# Side-chain recognition between a minibinder and a glutathione transferase

Target, a glutathione transferase from Paenibacillus: MSASLSNVELPYYAVIFTSQRTIGDQGYGQMADQMESLGQDQTGFLGIESYRKSSGAGVTISYWKTLEDIRQWKSNPVHQIAQDRGKAKWYQSYSVKVCKVERAYDFEHEDIE

Starting design, a helical minibinder of 71 residues: NNNDGAPPIDIQDMIRFALLVGAMIRRHKREGGKGKQAFVERVRNMFREWFGEEHQADEEEFLAAVRKSLQ

Predicted starting complex, target first:
Amino acid sequence: MSASLSNVELPYYAVIFTSQRTIGDQGYGQMADQMESLGQDQTGFLGIESYRKSSGAGVTISYWKTLEDIRQWKSNPVHQIAQDRGKAKWYQSYSVKVCKVERAYDFEHEDIE
Amino acid sequence: NNNDGAPPIDIQDMIRFALLVGAMIRRHKREGGKGKQAFVERVRNMFREWFGEEHQADEEEFLAAVRKSLQ
């Protein structure tokens, strides 16, 4: 189940980070719970979705209020190290797209799970 | 680096971890920024919980970035 942005005023922005891992799943932590408890401390951060296939293909989408908020995050040394590891130290491929969300639409089945 | 026998850390997980730690740093600064060494040690423990102990070079690089961001 993805982060709900139905109450967020449009437009907002999405950063779509797609990657291909060379080896299968490595058991990784329960970030969603910790992010929810800390999310109110990041100015302009609206939410995050992450999806991964066992094949190593993955996508992380983070949502931001403004382009300036994204810019400030991209300049953070912590983000720079995380991204630079992919380029310099690992043979994974990745792409990054910065998107303006002009319109959004939700649909949910009541009894589908 | 000294983790030649371990699979590399997945970049998706590193990005997710970096977002979490970034939020923690912002909260730490808002609360007065005391106890920087204890904060860094907490992040080190989380890094090991998330990625194991076989990525020491990556861990130290990440912690250096954390210390820089706390300034």

The target site spans strands, helices and loops. The strands present aromatic F17 and W64 alongside polar S19, R52 and T60. The helices contribute nonpolar M35, L38 and W73 and basic R85 and K89, while loops supply Q42, F45 and N76.

All structures and binding outcomes described here are computed, not measured. Each trial modifies the best design so far, called the baseline, and is compared with it. The starting design cannot be placed reliably on the target.

## 1. R16->M

Replacing R16 in the binder's first helix with methionine is predicted to diminish binding. A positive charge is removed, but neither design has a dependable pose, so contacts cannot explain the result.

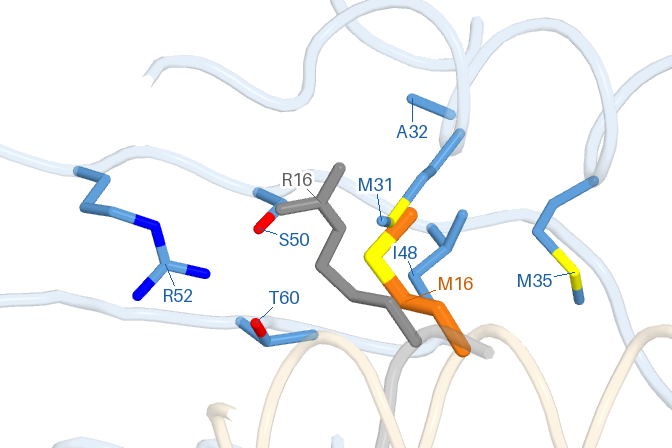
R16->M near target M31, S50 and R52, with the old side chain gray, the new one orange and target residues blue. In every panel, a dashed line is a polar contact in that particular model; the text goes by what most predictions agree on, which may be fewer bonds.

## 2. G22->Y

The replacement G22->Y, also in helix 1, is predicted to boost binding greatly. The binder now adopts a well-defined pose, with Y22 lying against target T43, W73 and N76 and hydrogen-bonding to the W73 backbone. Tyrosine probably supplies an anchor that glycine cannot, and may also steady the helix. This design becomes the baseline.

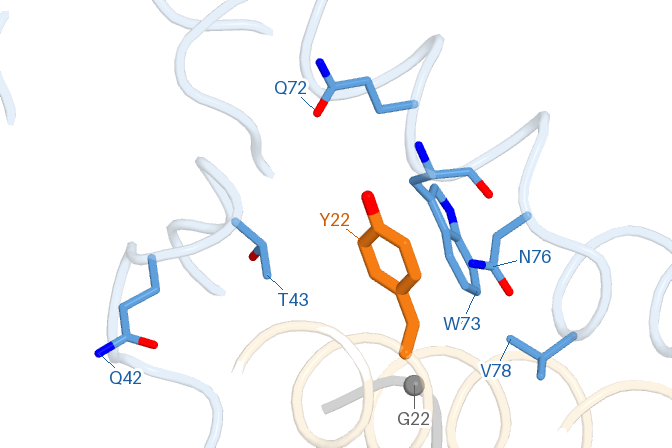
G22->Y beside target T43, W73 and N76.

## 3. Y22->L

With Y22->L, the design is far inferior by the score, and its pose becomes uncertain. Leucine suits a helix, so helix stability alone seems insufficient here. The likely requirement is tyrosine's ring, its hydrogen bond to target W73, or both.

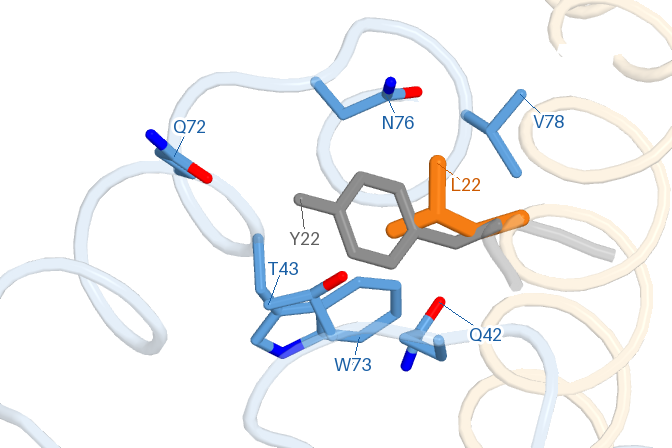
Y22->L with target Q72, W73 and N76.

## 4. R16->K, L20->T, Y22->L and K68->V

Together, R16->K, L20->T, Y22->L and K68->V are predicted to diminish binding sharply. No reliable pose remains. In the baseline, R16 meets target M35 and S50, L20 meets target Q34 and L38, and K68 in helix 3 meets target P77. Losing Y22 is already enough for such a fall, so the other replacements cannot be judged.

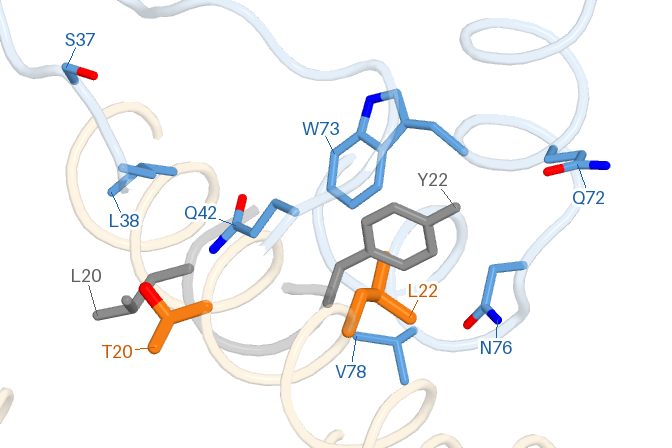
Y22->L and L20->T near target L38, W73 and N76.

## 5. Q12->E

Predicted binding is essentially unchanged by Q12->E. From helix 1, glutamine hydrogen-bonds to target S19 and T60 and to the backbone of F17, G58 and T60. Glutamate keeps the side-chain bonds but loses those to the backbone. It gains a salt bridge with target R52 as binder D13 gives one up, so gains and losses may cancel. Q12 stays.

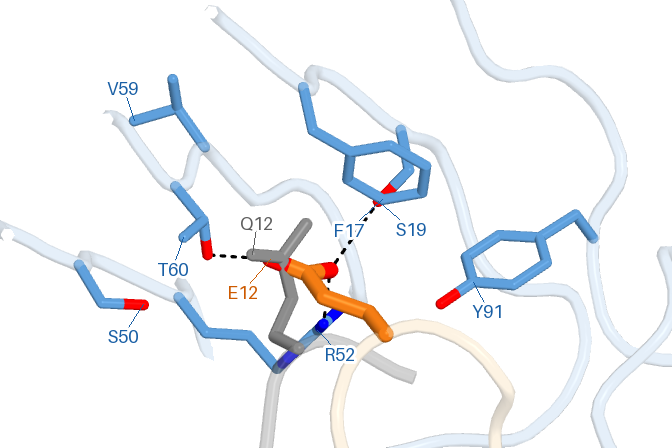
Q12->E among target F17, S19, R52 and T60.

## 6. D10->V, D13->R, L19->A and D58->Y

The combination of D10->V, D13->R, L19->A and D58->Y is far inferior by the score. The pose shifts. Binder D10, in the loop before helix 1, and nearby D13 lose their salt bridges to target R52, and D58 in helix 3 loses its bridge to target R85. Alanine at 19 no longer reaches target W64. Lost charge pairing and thinner packing could both contribute, but neither is isolated.

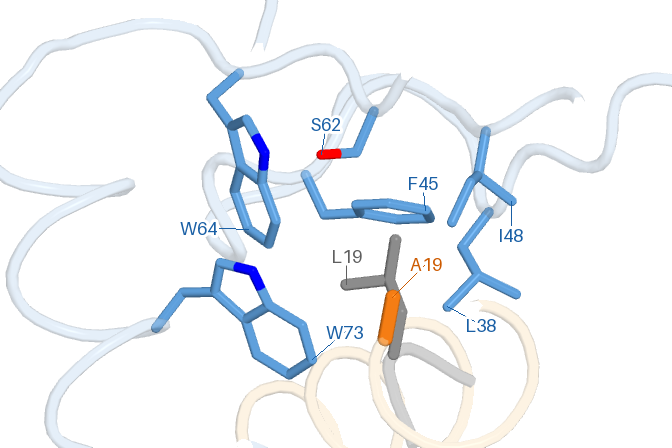
L19->A facing target F45, W64 and W73.

## 7. I9->F, I15->L, R30->S and W50->R

The score barely moves with I9->F, I15->L, R30->S and W50->R. In the binder's loop, F9 reaches target W90. L15 preserves isoleucine's contacts with target F17 and A82, while S30 only grazes target Q42. In helix 2, R50 still meets target M31 and hydrogen-bonds to the Y28 backbone. Binder Q12 loses some backbone bonds, perhaps offsetting the gains, and the baseline stands.

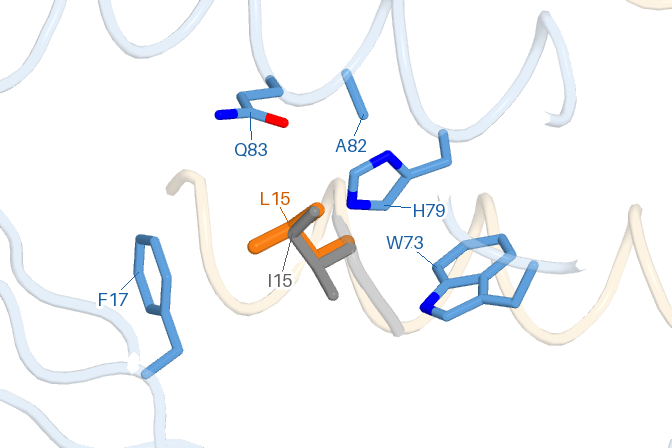
I15->L near target F17 and A82.

## 8. A23->L, R30->H, M46->S and E61->V

A design carrying A23->L, R30->H, M46->S and E61->V is superior by the score. Where alanine hardly reaches the target from helix 1, L23 nestles against target L38, Q42 and F45, and its backbone hydrogen-bonds to Q42. V61 in helix 3 retains contact with target I81 and adds R85, whereas H30 and S46 make no persistent contact. Better filling at position 23 is a plausible cause, though it is not tested alone. All four replacements enter the baseline.

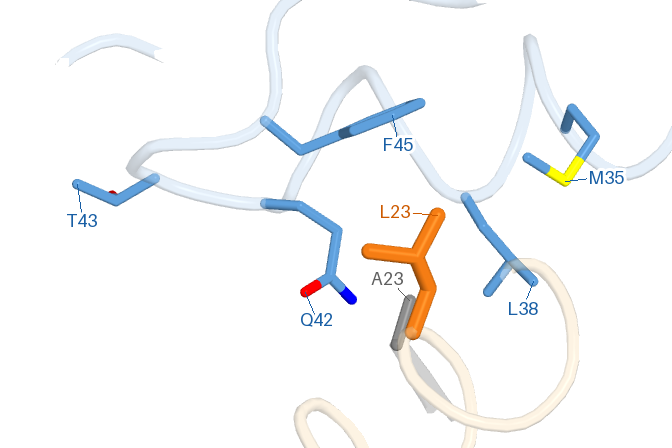
A23->L beside target L38, Q42 and F45.

## 9. L19->W

L19->W is predicted to diminish binding greatly. Leucine, midway along helix 1, sits among target M35, F45, I48, W64 and W73. Tryptophan keeps these partners except M35, but binder A18 loses target W73 and V78, and binder R16 loses target T60. The bulky indole probably crowds the pocket and displaces its neighbors.

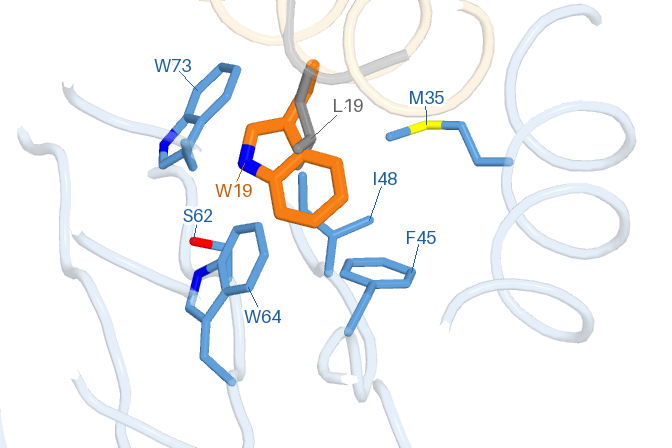
L19->W among target M35, F45, W64 and W73.

## 10. I11->A

Trimming the start of helix 1 with I11->A leaves the score about level. Isoleucine touches target F17, G86, Q92 and Y94, while alanine touches W90 instead. The isoleucine's contacts, though broad, appear dispensable. The baseline keeps I11.

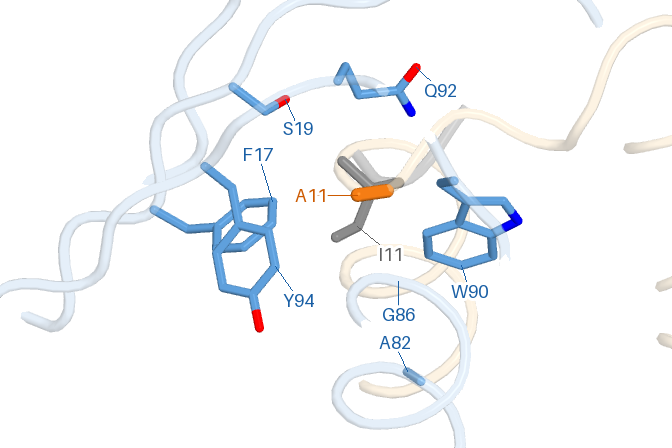
I11->A with target F17, W90, Q92 and Y94.

## 11. R16->Q

R16->Q makes no appreciable difference to predicted binding. Arginine rests on target Y28, M31, S50 and T60, but lies close to the positive R52. Glutamine avoids that repulsion and hydrogen-bonds to S50 and T60. Reduced packing and the loss of binder D58's salt bridge to target K89 may balance these benefits. R16 remains.

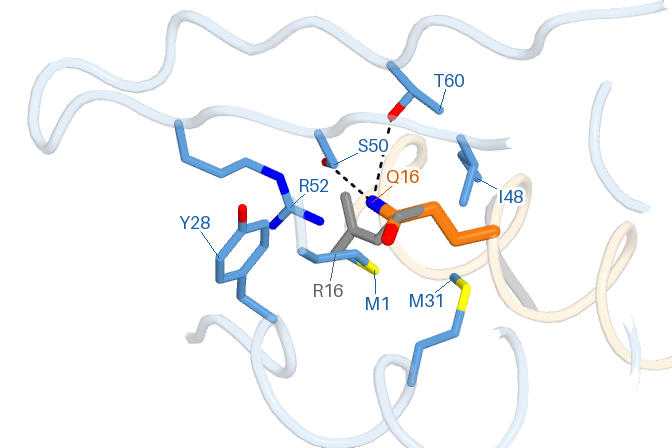
R16->Q near target M31, S50, R52 and T60.

## 12. P8->A

The loop replacement P8->A is roughly neutral by the score. Proline leans on target I23 and W90, whereas alanine merely brushes D25 and W90. This packing seems to contribute little, and the baseline is unchanged.

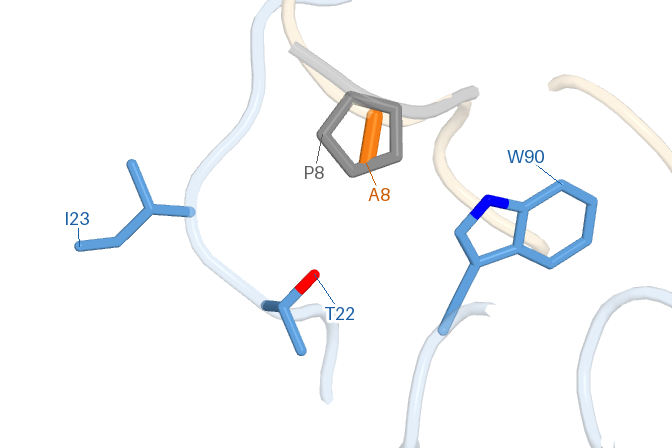
P8->A beside target T22, I23 and W90.

## 13. I11->M, Q12->V, Y22->L and A57->Q

Combining I11->M, Q12->V, Y22->L and A57->Q is predicted to diminish binding severely. The binder again lacks a trustworthy pose. Valine cannot reproduce Q12's hydrogen bonds to the target strands, while A57 in helix 3 has little contact to lose. Y22->L may account for the whole decline, so the cost of the others is unknown.

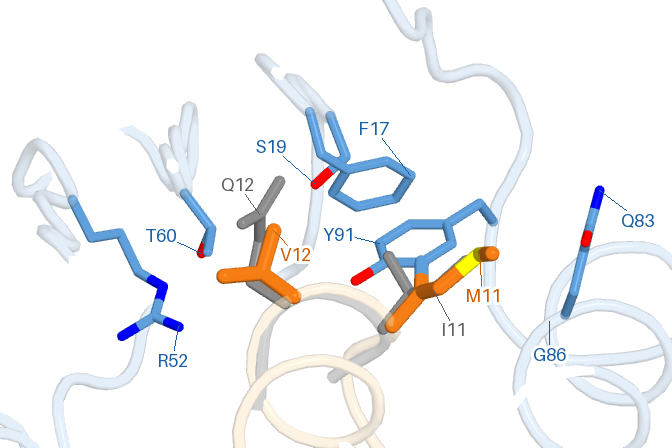
Q12->V and I11->M near target F17, S19, T60 and G86.

## 14. L19->F

The L19->F variant is inferior by the score, though less so than the tryptophan variant. Phenylalanine meets the same target residues as leucine, so its own contacts do not explain the decline. Binder R16 again loses target T60, and the trend with size suggests a pocket with little spare room.

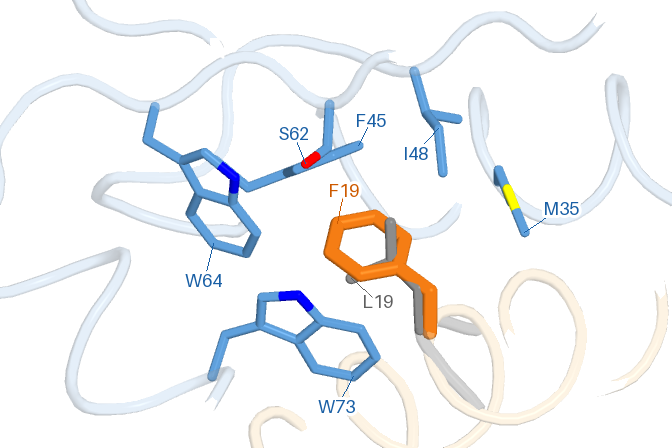
L19->F among target F45, I48, W64 and W73.

## 15. I15->V, I25->Y, F51->Y and V66->S

With I15->V, I25->Y, F51->Y and V66->S, predicted binding stays about the same. Valine keeps contact with target F17 but gives up A82 and Q83. The other new side chains, one on each binder helix, only skim the target, which may explain their tolerance. None is carried forward.

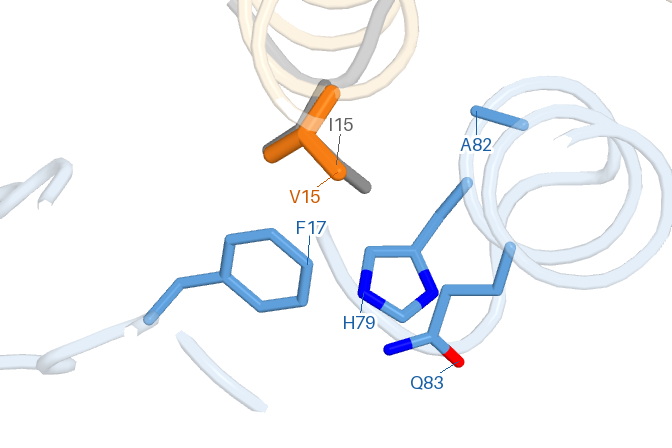
I15->V with target F17, A82 and Q83.

## 16. I15->Y

I15->Y is predicted to boost binding. Tyrosine retains target F17 and exchanges A82 and Q83 for T60 and W73, although binder A18 loses its own W73 contact. The ring plausibly spans the target's aromatic F17 and W73 better than isoleucine, leucine or valine can. The replacement is kept.

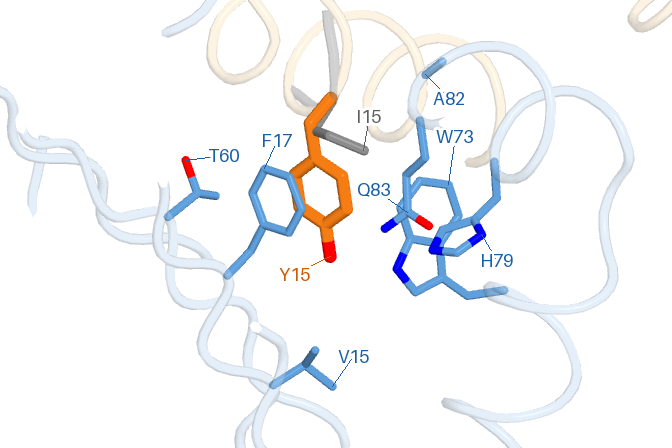
I15->Y among target F17, T60 and W73.

## What the target favors

The best design carries I15->Y, G22->Y, A23->L, R30->H, M46->S and E61->V. It is far superior to the start by the score, and its interface is predicted with confidence.

Final sequence: NNNDGAPPIDIQDMYRFALLVYLMIRRHKHEGGKGKQAFVERVRNSFREWFGEEHQADEEVFLAAVRKSLQ

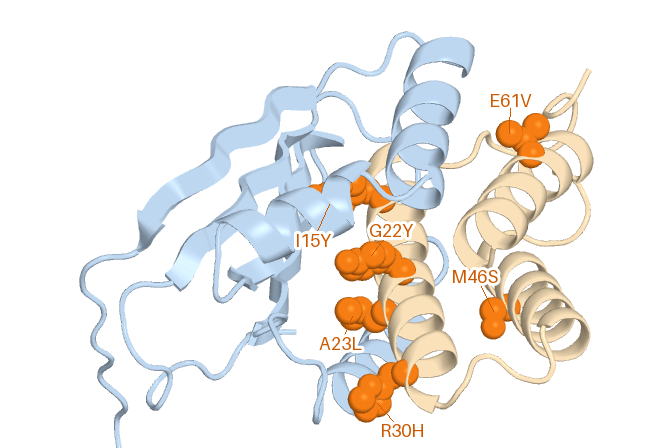
The final complex, with the target pale blue, the binder pale orange and side chains that differ from the start as orange spheres.

The predictions favor an interface carried by binder helix 1. They call for tyrosine at 22, bonded to the target W73 backbone, and tyrosine at 15, against target F17 and W73. Leucine suits the aromatic pocket at binder position 19 and probably also suits 23, beside target F45.

Around this core, the models support glutamine or glutamate at 12 to bond with target S19 and T60. Acidic residues at 10, 13 and 58 complement target R52, R85 and K89, though they are tested only within a group. Binder positions 8 and 11 tolerate alanine, and 16 tolerates glutamine. For predicted binding, the clearest things to avoid are glycine or leucine at 22 and a bulky aromatic ring at 19.